The target is a PRC-barrel domain-containing protein: MSDSIWGYQPTTGHTAGTDLIGYKVEATDGSIGKVDKHSDDVNSSYLVVDTGVWIFGKHVLLPAGTVKTVDQAERKIYVDLTKEQIKDSPEFDKDKHAGDAGYHEQVGSYYQSHRRV

The starting binder is an antibody Fv: VH: QVQLVQSGAEVKKPGASVKVSCKASGYTFTDYFIHWVRQAPGQGLEWMGRIHPRTELIKYAPRLQDRVTMTRDTSTSTVYMELSSLRSEDTAVYYCARNTSAEDKRDYWGQGTTVTVSS VL: DVVMTQSPLSLPVTLGQPASISCKSSQSLVDFDGELRLNWFQQRPGQSPRRLIYEGSNRDSGVPDRFSGSGSGTDFTLKISRVEAEDVGVYYCMQDLDANRTFGQGTRLEIK

Binder residues are marked HC (heavy chain) or LC (light chain) and numbered sequentially along each chain, not by an antibody scheme. At the start, the HC loops cover target K68, T69, A73, E74 and Y78 and reach T12 and G13, while the first LC loop meets target K24, S31, G33 and K34. Every structure described here, and every gain, loss or tie, is computed rather than measured.

HC A102 forms a backbone-to-backbone hydrogen bond with target A73. What does HC A102->P do?

Prediction: The design underperforms the start in silico and cannot be placed reliably on the target. Proline lacks an amide hydrogen and restricts the backbone, either of which could disrupt that bond.

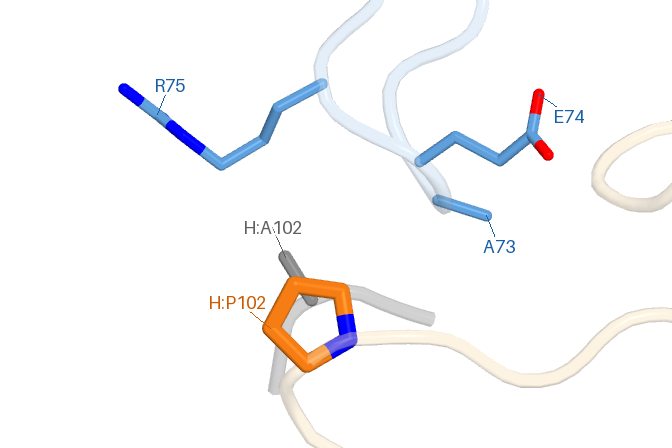
HC A102->P is shown with target A73, E74 and R75, with the old side chain gray, the new one orange and target residues blue. The close-ups each come from a single predicted structure, whose polar contacts are dashed; some don't hold up in repeat predictions, and the text doesn't count them.

Next door, HC S101 rests against target A73. How does HC S101->T fare?

Prediction: This is a large predicted loss, with no dependable binding geometry. Threonine adds only a methyl group, but branching so near the backbone may crowd a close fit.

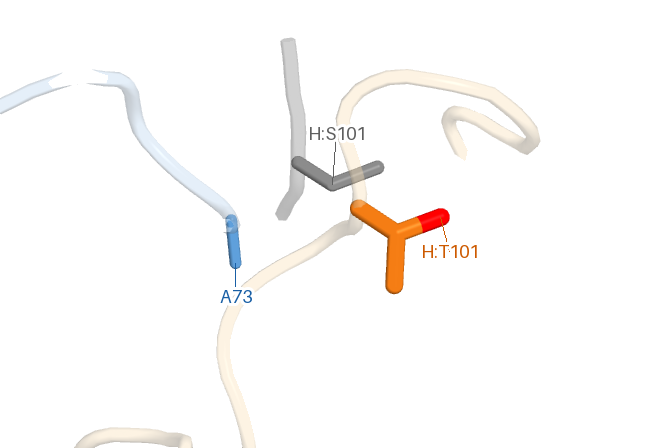
HC S101->T appears beside target A73.

HC T55 touches target T12 and T69 and hydrogen-bonds to T69. What follows from HC T55->Q?

Prediction: The design is a far poorer predicted binder, and its placement is uncertain. Glutamine is also polar, but its longer side chain may overshoot the partner that threonine reaches. The start remains the incumbent, the best design so far.

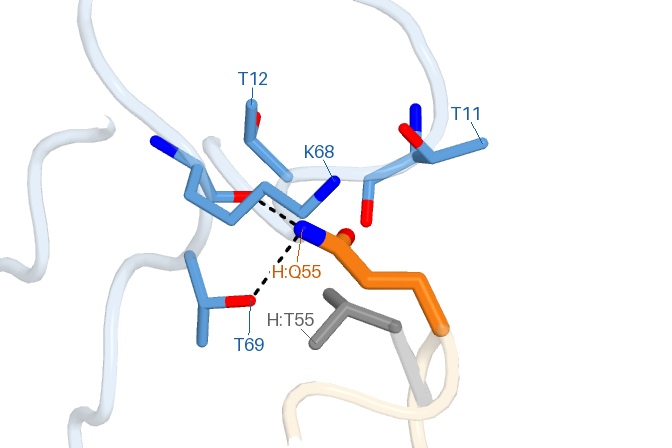
HC T55->Q is drawn with target T11, T12, K68 and T69.

HC L57 lies against target K68 and Y78. What happens with HC L57->D?

Prediction: The modelled interface improves greatly, and this design becomes the incumbent. Aspartate leaves target Y78, stays against K68 and adds a hydrogen bond to T69. Elsewhere, HC K59 gains a hydrogen bond to the target T28 backbone, and HC R54 eases off target G13. A short, acidic acceptor plausibly suits a spot beside a hydroxyl and a lysine, although no salt bridge appears.

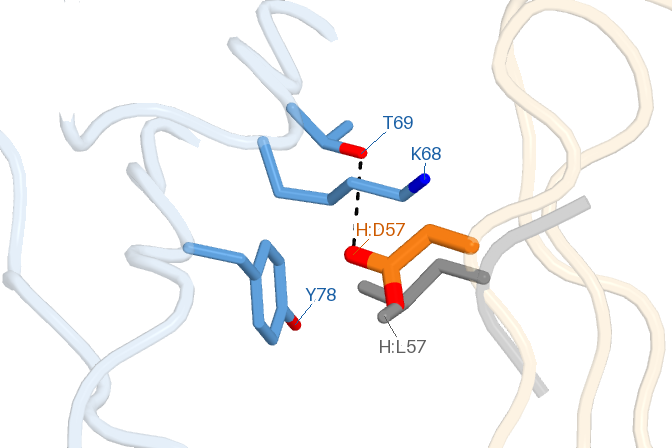
HC L57->D is shown among target K68, T69 and Y78.

In this incumbent, LC F32 covers target K24, S31, I32, G33 and K34, and its backbone hydrogen-bonds to that of target V53. Does LC F32->Y make a difference?

Prediction: Expected affinity is about the same, so the incumbent stays. Tyrosine keeps those contacts and adds a hydrogen bond to the target G33 backbone, while HC T55 picks up target T11. The shared ring probably does most of the work.

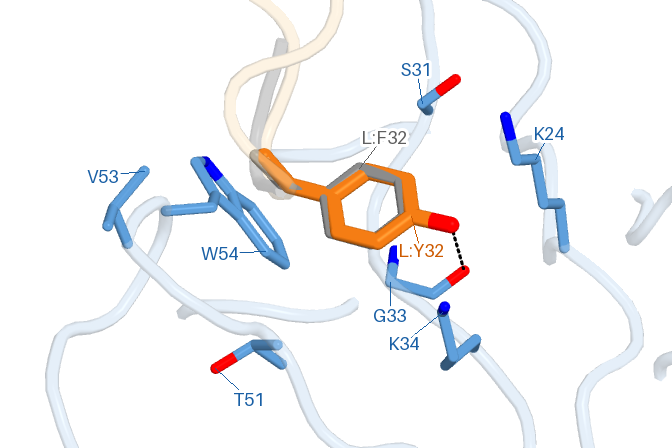
LC F32->Y is shown with target K24, S31, G33, K34 and V53, among others.

HC H52 sits against target T69. What is the effect of HC H52->L?

Prediction: The change is expected to reduce affinity sharply. Leucine only grazes target T69, and gains elsewhere, including a salt bridge from HC D57 to target K68, do not compensate. The flat, polar histidine ring seems to fit where a branched hydrocarbon does not.

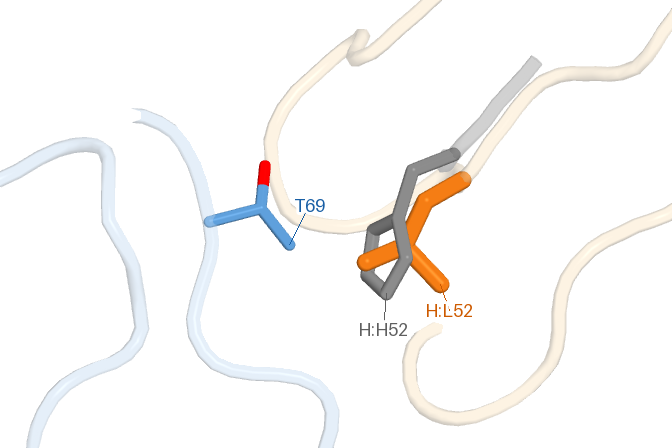
HC H52->L appears next to target T69.

The ring of HC F33 presses on target D71 and Y78. How does HC F33->V compare?

Prediction: It underperforms by a wide margin in silico. Valine hardly reaches either residue, and the neighbouring loop rearranges its contacts. HC H52 gains a hydrogen bond to target D71, but HC T55 loses its packing on target T12 and T69, and HC D57 its bond to T69. The ring's bulk may help seat this whole region.

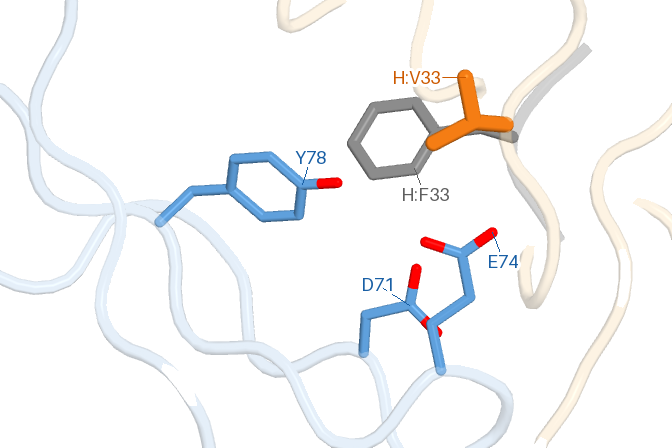
HC F33->V is drawn with target D71, E74 and Y78.

HC D57 touches target K68 and hydrogen-bonds to T69. What does HC D57->F bring?

Prediction: The result is a predicted loss. Phenylalanine lies against target K68 and Y78, as leucine does, and both the T69 bond and the link from HC K59 to target T28 disappear. Hydrophobic contact appears to be a poor trade for the polar one.

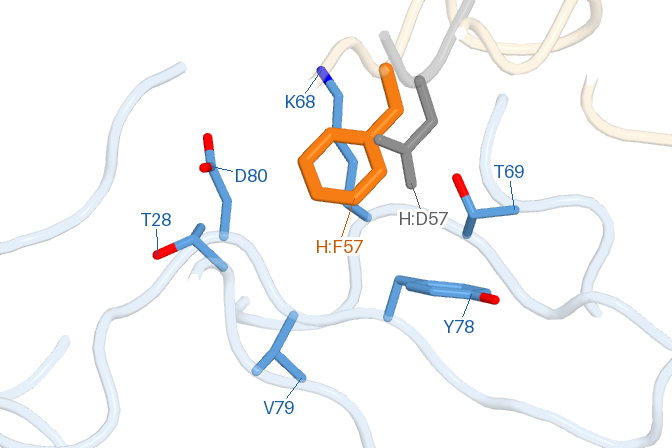
HC D57->F is shown with nearby target residues, including T28, K68, T69 and Y78.

Back at HC F33, which rests on target D71 and Y78, what comes of HC F33->E?

Prediction: The modelled interface deteriorates severely. Glutamate hydrogen-bonds to target Y78 but puts a negative charge near D71. Although HC R50 and HC H52 gain contacts, HC T55 again loses its packing on target T12 and T69. Repulsion probably contributes, but the valine result suggests that losing the ring is costly in itself.

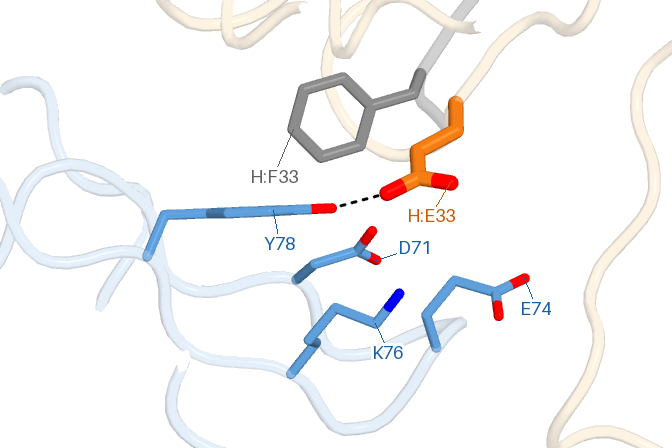
HC F33->E appears with target D71, E74, K76 and Y78.

HC Y32 leans on target A73. Where does HC Y32->H leave the design?

Prediction: It is roughly level with the incumbent in silico and is not adopted. Histidine also contacts target A73, so either ring seems adequate. The bond from HC K59 to target T28 is lost, suggesting that it matters little on its own.

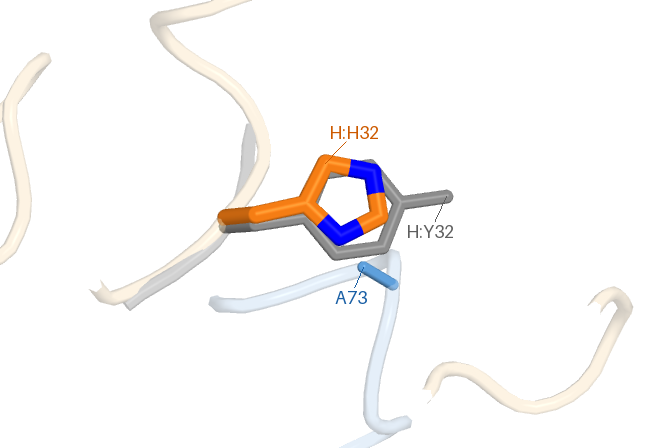
HC Y32->H is shown beside target A73.

What if HC D57, with its contact to target K68 and hydrogen bond to T69, takes the change D57->I?

Prediction: This is a much poorer predicted binder, with no trustworthy arrangement on the target. Like leucine and phenylalanine, isoleucine has no side-chain group to bond with target T69. Its branching near the backbone might add strain, but there are no reliable contacts to check this against.

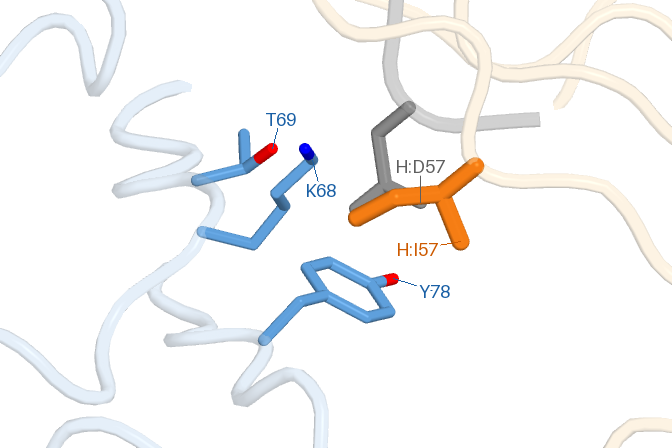
HC D57->I is drawn with target K68, T69 and Y78.

In the incumbent, HC A102 has its backbone bond to target A73 and also touches R75. What does HC A102->W do?

Prediction: Computed binding hardly shifts, and alanine stays. Tryptophan preserves both contacts, while HC T55 gains one with target T11. Taken with the proline result, this suggests that the backbone matters more here than side-chain size.

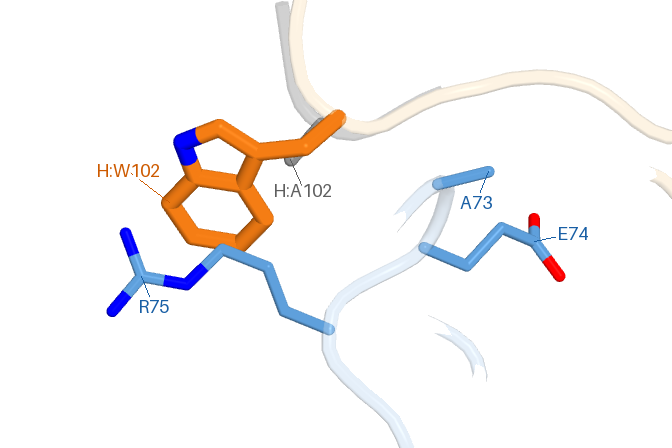
HC A102->W appears with target A73, E74 and R75.

HC R54 lightly brushes target T11 and G13. How does HC R54->G fare?

Prediction: The design outperforms the incumbent in silico and replaces it. Glycine only skims target T11, but its neighbour HC T55 now settles against that residue. The same contact appears in designs that tie or lose, so it cannot explain the gain alone. Glycine may let the loop relax, or shedding a long, charged side chain with no partner may help.

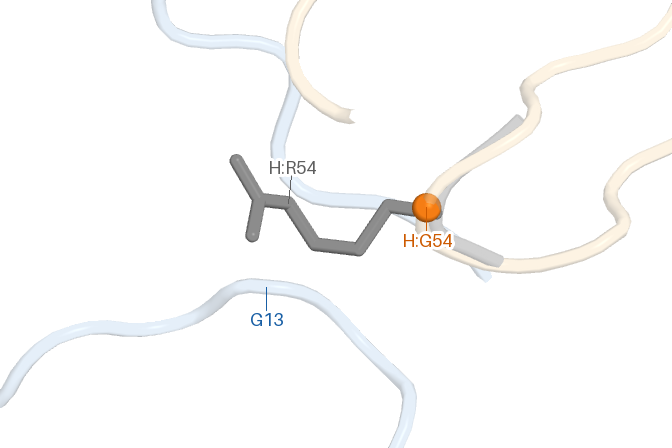
HC R54->G is shown near target G13.

LC F32 now lies across target K24, S31, G33 and K34. What follows from LC F32->E?

Prediction: The change is expected to reduce affinity. Glutamate hydrogen-bonds to target S31, touches S31 and W54, pairs backbones with V53 and forms a salt bridge with K83. However, the ring's contacts with target K24, G33 and K34 go, and the salt bridge from LC D33 to target K34 becomes a simple contact. The new polar links apparently cannot replace what the broad ring supports.

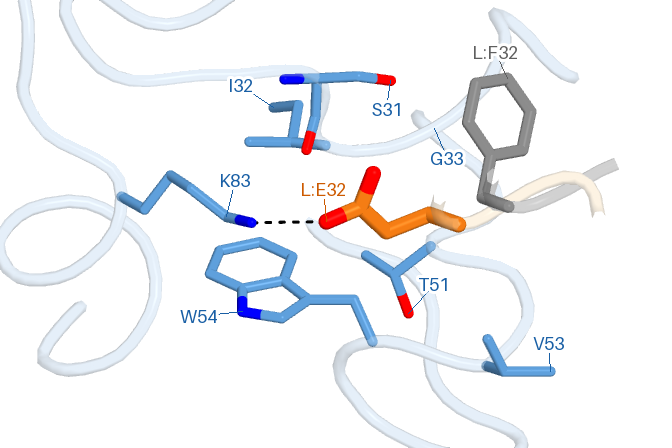
LC F32->E is drawn with target residues including S31, G33, V53, W54 and K83.

LC R37 sits close to target K24 and K76, which share its charge. What happens with LC R37->E?

Prediction: A predicted gain makes this the new incumbent. Glutamate forms a salt bridge with target K24, and LC A99 comes into contact with target D29. The likely reason is that reversing the charge turns repulsion into attraction.

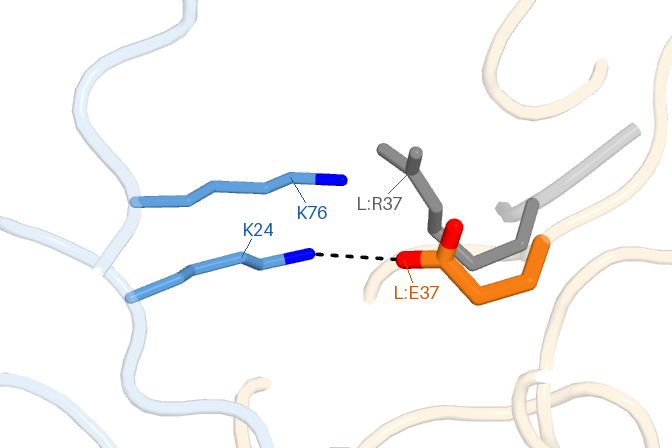
LC R37->E appears with target K24 and K76.

HC P53 makes no consistent contact with the target. Does HC P53->A matter?

Prediction: The modelled interface is about as good as before, and the change is not kept. Alanine also has no lasting target contact. LC F32 gains a contact with target T51 and LC A99 loses its own with target D29, with little net effect.

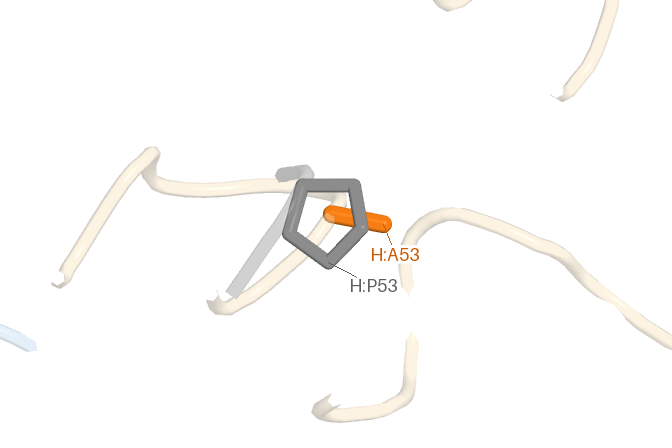
HC P53->A is shown with no target residue near enough to draw.

The best design overall carries HC R54->G, HC L57->D and LC R37->E. It is a far better predicted binder than the start, and its interface is modelled with confidence.

Its sequence is: VH: QVQLVQSGAEVKKPGASVKVSCKASGYTFTDYFIHWVRQAPGQGLEWMGRIHPGTEDIKYAPRLQDRVTMTRDTSTSTVYMELSSLRSEDTAVYYCARNTSAEDKRDYWGQGTTVTVSS VL: DVVMTQSPLSLPVTLGQPASISCKSSQSLVDFDGELELNWFQQRPGQSPRRLIYEGSNRDSGVPDRFSGSGSGTDFTLKISRVEAEDVGVYYCMQDLDANRTFGQGTRLEIK

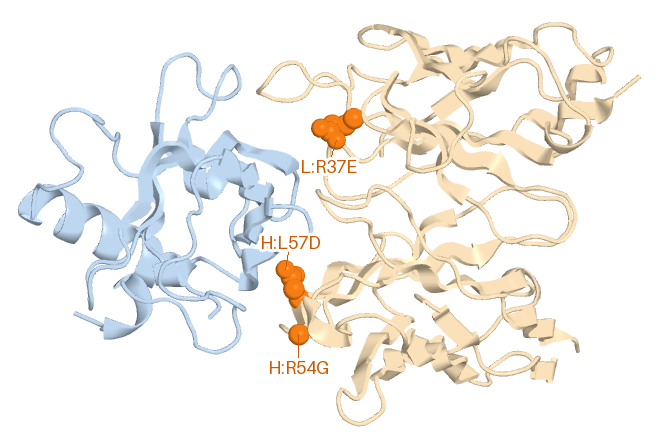
The whole final complex shows the target in pale blue and the binder in pale orange, with side chains that differ from the start as orange spheres.

Along the target strand bearing K68 and T69, the predictions favor compact polar side chains: histidine at HC 52, threonine at HC 55 and aspartate at HC 57, the last two hydrogen-bonding to T69. Glycine is preferred to arginine at HC 54. Aromatic rings are favored on both chains, with phenylalanine at HC 33 against target D71 and Y78, and phenylalanine or tyrosine at LC 32 across target S31 to K34. Acidic residues at LC 31, 33 and 37 complement target K24 and K34. At the target's A73 and E74 loop, the modelled interface uses hydrogen bonds from HC N99 and HC T100, a small serine at HC 101 and the backbone of HC 102.

The predictions leave room for histidine at HC 32, alanine at HC 53 and tryptophan at HC 102. They disfavor hydrophobic replacements at HC 52 and 57, glutamine at HC 55, threonine at HC 101, proline at HC 102, loss of the ring at HC 33 or LC 32, and like charges facing target D71 or K24.